The target was the flagellar assembly factor FliW from Synergistaceae.

Target sequence: MRTVETARFGSLEIQEDAVIRFPKGLPAFEEHREWVFVGEDDNPFKWFQSLLDGEVALPVCSPRFVDPNYQVRVSAEGLPLPGGAKEEDFTLVVVLTIPPNAPWSMTANLQAPILVDHVNRTGIQVLLPEEDYGVRHPVFPPDPGAGGPVSLLRPGPGASSGKQGEAR

Starting minibinder sequence: MFVKIKRKYSKERRKAQAEFAEYAEKNFKEKEGGPEYFRIILESAAGSLSDKEAIKLMKYYRKQ

The predicted pose of the binder on its target:
Amino acid sequence: MRTVETARFGSLEIQEDAVIRFPKGLPAFEEHREWVFVGEDDNPFKWFQSLLDGEVALPVCSPRFVDPNYQVRVSAEGLPLPGGAKEEDFTLVVVLTIPPNAPWSMTANLQAPILVDHVNRTGIQVLLPEEDYGVRHPVFPPDPGAGGPVSLLRPGPGASSGKQGEAR
Amino acid sequence: MFVKIKRKYSKERRKAQAEFAEYAEKNFKEKEGGPEYFRIILESAAGSLSDKEAIKLMKYYRKQ
């Protein structure tokens, strides 16, 4: 067990079997090789907390909550399995981008899932073909009852830097 | 395995969640798949956000 001071969660006590190792780190965080999921039992949205830097935590969710038909077809480069990974052997998560002033416009990077091997407690982030999945996939579908699809896909003016209230 | 945290929500957040639950029941109960999926995603995302962020999210989708 180790204790880690974090910006979002304060002092966390971490069992060593909760630590996930990333031998190659993550893109943009290549030196961050130890991570944990932090969250609540009934919430598929978790935080992926760096153990190297308490200021670094990435919001993540299952890609299936964003796209129920999501499939990983990584066969040769990211995994030891021929033809692709079995879902039952791995947890799949994708990194969310949550604008601080417009969380309703959050997006998921469906092109670069993080694959976590539960047996070995290791993980890797892989890049899928760009024709299959995008990097800024909207998390929320259109409002089914009130505003119509376009109004929910373009929420408040603070969603992007330098543009506000343009089209709804 | 993940590190578990306990939820502690402000009174204002609990009110926003109750109002969103009422909105969701009125607007999603007659549809299958898409609307129910959206509700699940929104409530899950709100659970992962700060009180301030979650309140803003739920109020926006309720169209206050």

All structures and binding effects described here were predicted by computation, and none was measured experimentally.

## Design 1

Carrying M1H, F2H, A45F and S48Y, the binder formed a weaker predicted interaction than the starting design, which remained the baseline. In binder helix 2, A45 had rested against target F45 and M106, while S48 had hydrogen-bonded to target N43, F45 and W47. The variant could not be placed reliably. Aromatic rings may have crowded this patch, although the two histidines in the binder's N-terminal loop could also have contributed.

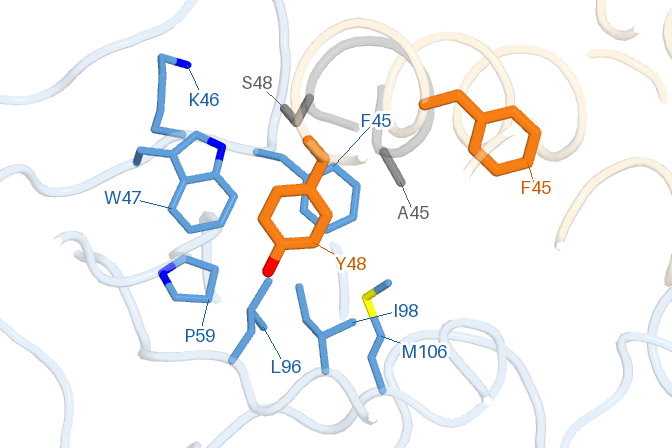
S48Y and A45F near target F45, W47 and M106, with old side chains gray, new ones orange and target residues blue. These views use one predicted model apiece and draw its polar contacts as dashes; the text counts only contacts that most of the models share.

## Design 2

In the L57F variant, predicted recognition of the target was poorer than the baseline's. L57, in binder helix 3, had nestled against target P103, W104 and F140. No dependable pose emerged, but this lone mutation suggested that the hydrophobic site suited a branched leucine better than a larger, flat ring.

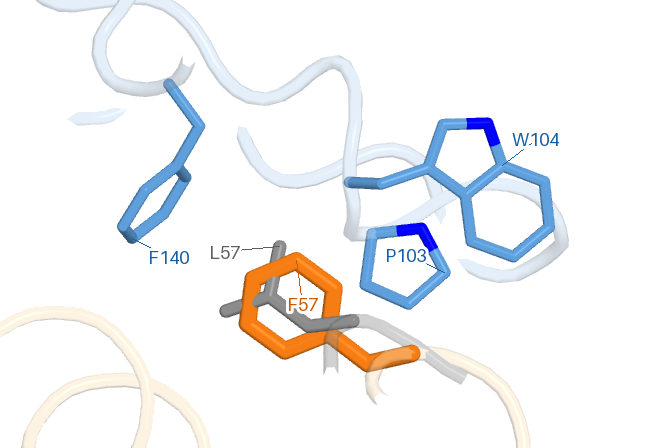
L57F beside target P103, W104 and F140.

## Design 3

Due to S44I and K63Y, the modelled interaction was undermined. S44, in binder helix 2, had lain against target P44 and F45, its backbone hydrogen-bonded to target N43. Binder K63 had no stable partner, so crowding by isoleucine seemed the likelier cause, though the variant's placement was uncertain.

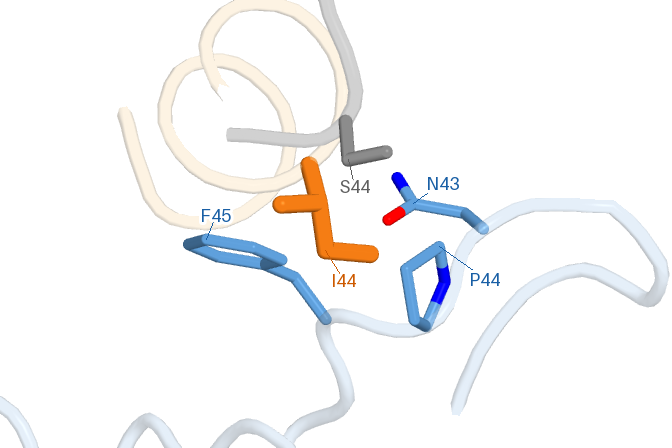
S44I, overlaid on the baseline pose, near target N43, P44 and F45.

## Design 4

One would have expected the I5L, Y9R and S44P variant to bind far more weakly than the baseline. In the binder's N-terminal loop, I5 had touched target F9 and V38 and shared a backbone hydrogen bond with target G39, whereas Y9 had only grazed target E40. Proline, lacking an amide hydrogen, may have distorted helix 2, but no trustworthy pose was available to check this.

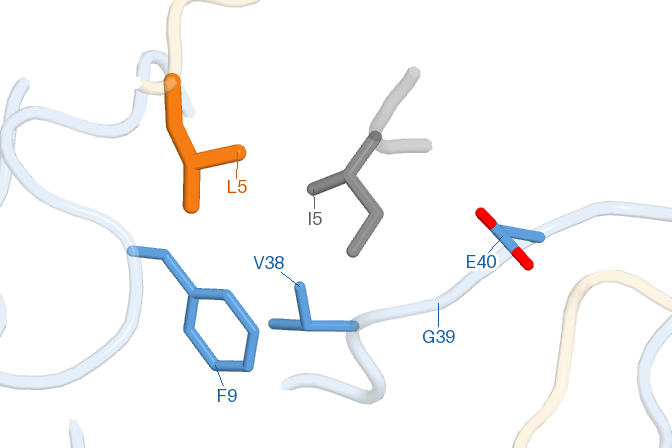
I5L, overlaid on the baseline pose, near target F9, V38 and G39.

## Design 5

Carrying R7V, L57Q and Y61R, the binder formed a far weaker predicted interaction than the baseline. Binder R7 had made a salt bridge with target E40, while binder L57 and Y61 had covered target W104 and F140. The new arrangement was unresolved. Losing the charge pair and bringing polar groups to an aromatic surface were both plausible costs.

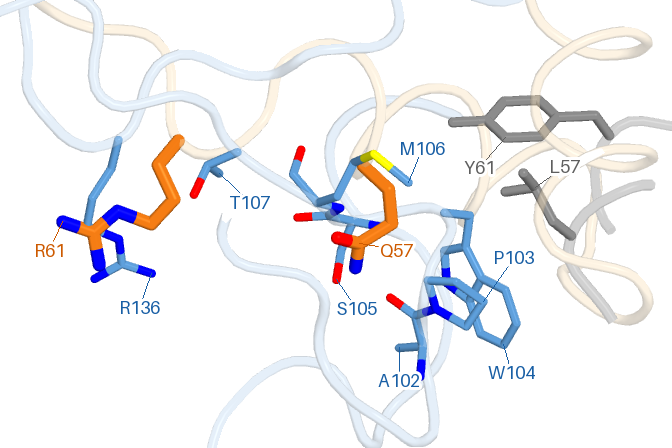
Y61R and L57Q, overlaid on the baseline pose, near target P103, W104 and M106.

## Design 6

In the M1S variant, predicted recognition of the target was better, and it became the baseline. The binder's first residue had only brushed target A18, and serine brushed both D17 and A18. Farther away, binder S44 gained contact with target F65. A small polar residue may have suited the chain end, but these contacts did not clearly explain the gain.

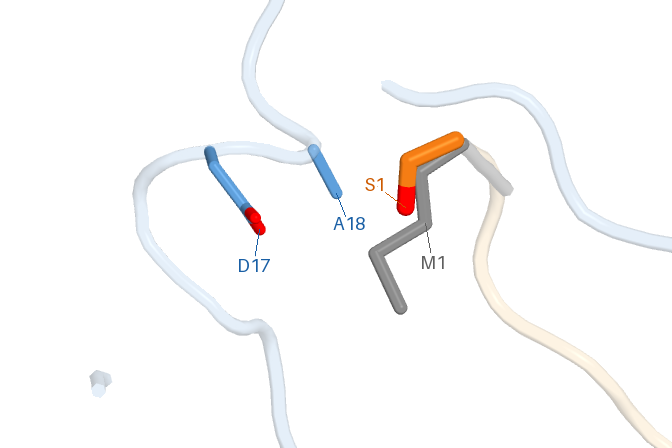
M1S beside target D17 and A18.

## Design 7

Due to Y23R, I41L, L42M and L49M, the computed interaction was undermined relative to the new baseline. Binder L41, M42 and M49 kept their predecessors' partners, with L41 adding target V139 and M49 adding target P103. Binder position 23 stayed off the interface. However, binder F38 lost target F140 and binder I40 lost target F65, suggesting that conservative swaps had unsettled neighboring packing along helix 2.

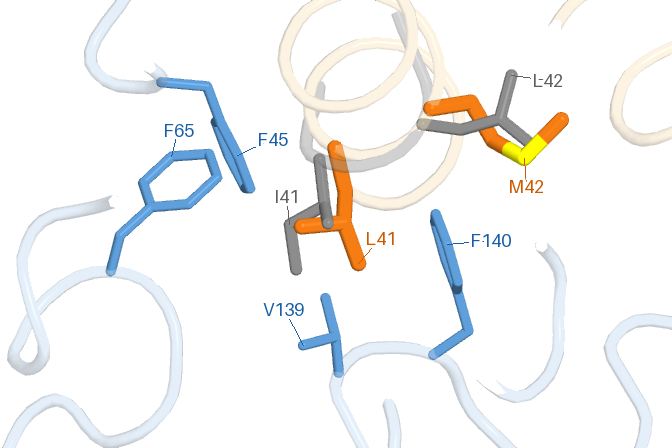
I41L and L42M among target F45, F65, V139 and F140.

## Design 8

One would have expected the R7F variant to bind more weakly than the baseline. This binder loop residue kept its backbone hydrogen bond to target E40 and added packing against target F9. Elsewhere, binder S44, S48 and K56 lost contacts with target F65, F45 and N101, respectively. The added ring apparently did not compensate.

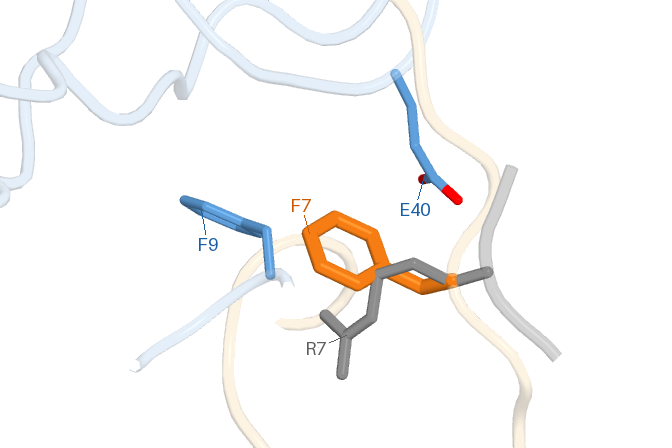
R7F beside target F9 and E40.

## Design 9

Carrying F2V, K56A and Y61F, the binder formed a predicted interaction that roughly matched the baseline's, and the mutations were not kept. Binder V2 retained most of the phenylalanine's partners, and binder F61 reached target F140 and P144 as well as W104. Hydrogen bonds from binder positions 56 and 5 to target N101 and G39, respectively, disappeared. Gains and losses may have cancelled.

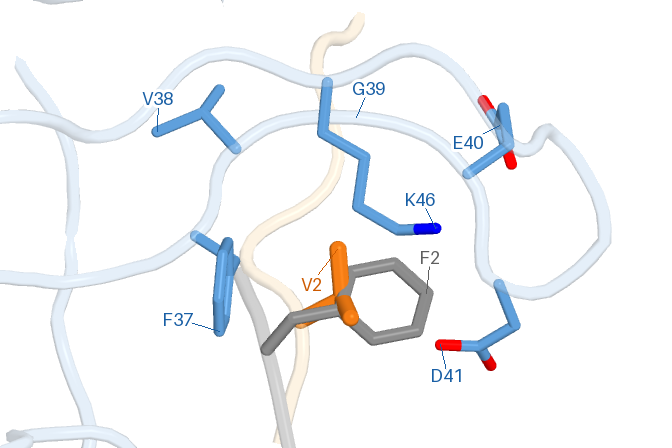
F2V near target F37, V38, G39, D41 and K46.

## Design 10

In the V3W, I5S, R7K and I41F variant, predicted recognition was far poorer than the baseline's. Binder V3 had paired its backbone with target F37 and G39, tucking its side chain against target L12, I14, V36 and V38. No reliable complex emerged. Tryptophan may have overfilled that site, while serine removed hydrophobic bulk nearby and I41F enlarged a helix 2 residue facing target F65 and F140.

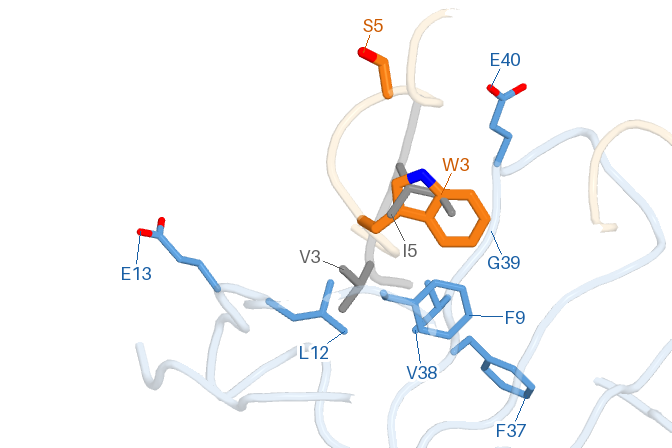
V3W and I5S near target F9, L12, F37, V38 and G39.

## Design 11

Due to F2P, E25D, E30K and Y61F, the modelled interaction was reinforced, and all four entered the baseline. Binder P2 still lay against target F37, G39, D41 and K46, and binder F61 added target F140. Binder D25 and K30 had no lasting partners, but binder E53 gained a salt bridge with target R8. Proline may have stiffened the loop, although no mutation could be credited alone.

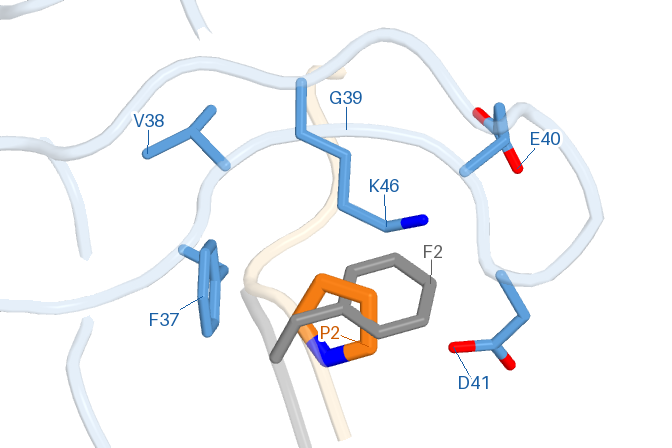
F2P near target F37, G39, D41 and K46.

## Design 12

One would have expected the R7N, Y37P, F38W and L42F variant to bind far more weakly than the baseline. In binder helix 2, Y37 had hydrogen-bonded to the backbone of target F65, whereas proline merely skimmed target P149 and V150. Binder positions 38 and 41 lost target F140, although F42 kept it, and binder N7 had no stable contact. Proline and the bulkier rings probably disturbed the seating of the helix.

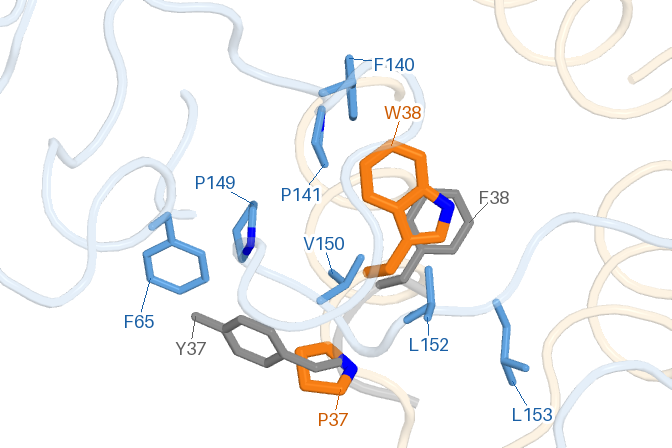
F38W and Y37P near target F65, F140, P141, P149 and V150.

## Design 13

Carrying I5M, G34F, A45W and Q64M, the binder formed a far weaker predicted interaction than the baseline. Binder A45 had sat against target F45, and, as in design 1, a large ring there coincided with an uncertain pose. Crowding was plausible, but the other mutations also altered loop residues facing target F9, P149 and P144.

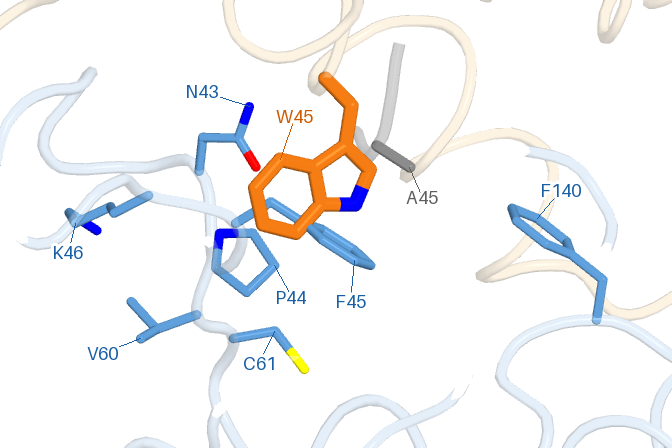
A45W, overlaid on the baseline pose, near target P44, F45 and F140.

## Design 14

In the F28W, K29D and S50N variant, predicted recognition was better, and all three were carried forward. In binder helix 1, F28 had lacked a steady partner in the baseline, whereas tryptophan reached target P149. Binder D29 made no lasting contact, and binder position 50 still only grazed target R8. Aromatic faces stack well on proline, making W28 the likeliest, though unproven, contributor.

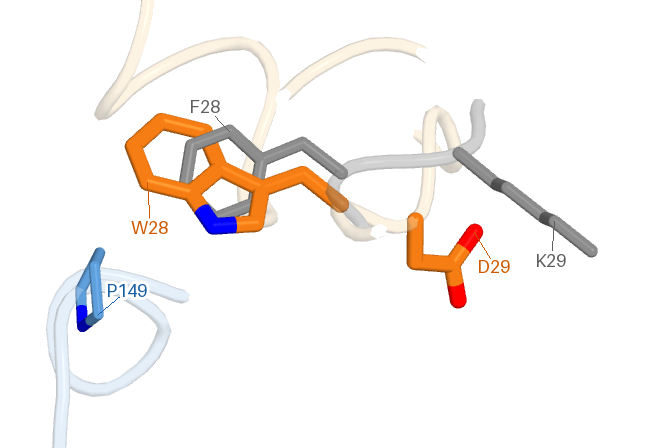
F28W and K29D with target P149.

## Design 15

With Y60F, the computed interaction was essentially undisturbed, and the baseline kept its tyrosine. Either ring in binder helix 3 leaned on target W104, suggesting that the hydroxyl contributed little.

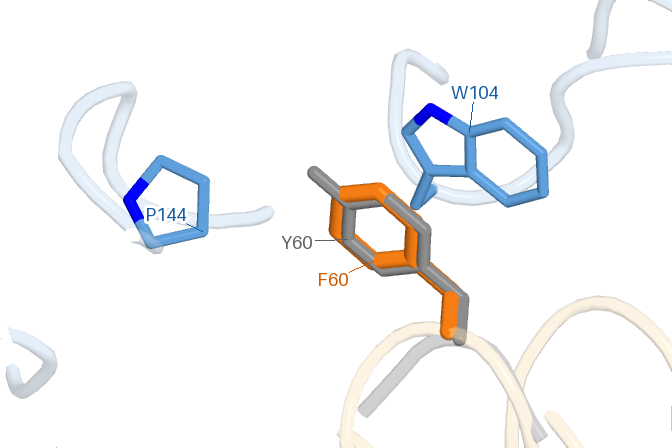
Y60F near target W104 and P144.

## Design 16

One would have expected the K56Q and K59D variant to bind more tightly than the baseline, and both mutations were kept. In binder helix 3, Q56 lost lysine's hydrogen bond to the backbone of target P100, but kept the bond to target N101 and packed against N101 and P103. Binder D59 had no steady partner. Binder K52 gained a hydrogen bond to target N101, and binder K4 a salt bridge with target E40, so a broader polar network may have helped.

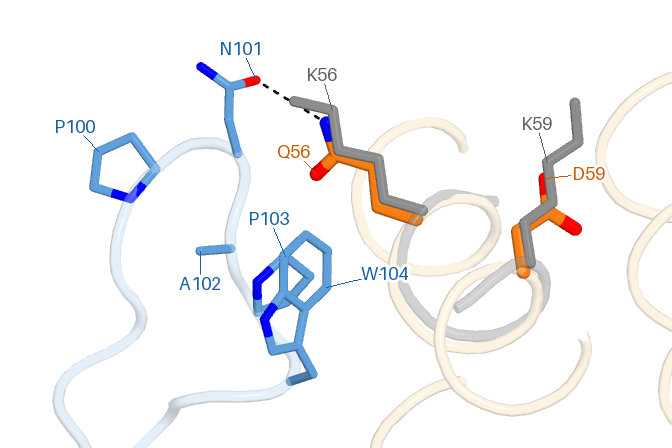
K56Q and K59D near target P100, N101 and P103.

## What the predictions favored

Design 16 was the best overall, with predicted binding far better than the starting design's. It carried M1S, F2P, E25D, F28W, K29D, E30K, S50N, K56Q, K59D and Y61F.

Final sequence: SPVKIKRKYSKERRKAQAEFAEYADKNWDKKEGGPEYFRIILESAAGSLNDKEAIQLMDYFRKQ

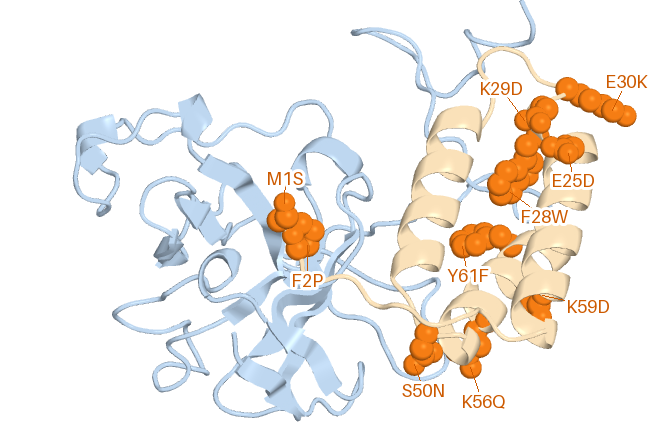
The final complex, with the target pale blue, the binder pale orange and mutated side chains as orange spheres.

In the binder's N-terminal loop, the predictions favored compact, branched V3 and I5 along the target's V36 to G39 stretch, with proline accepted at position 2 and a positive K4 beside target E40 and D41. In helix 2, they favored Y37 for its hydrogen bond, hydrophobic F38, I40, I41 and L42 over target F65 and F140, and small residues at 44, 45 and 48 against target F45.

In helix 3, they favored leucine at 57 and aromatic rings at 60 and 61 around target W104, bordered by hydrogen-bonding side chains at 52 and 56 for target N101 and an acidic one at 53 for target R8. Binder W28 extended the interface to target P149.

The predictions disfavored phenylalanine at binder positions 7 and 57, each tested alone. On the less certain evidence of combined mutations, they also argued against replacing I5, adding bulk at 3, 44, 45 or 48, and placing proline in helix 2.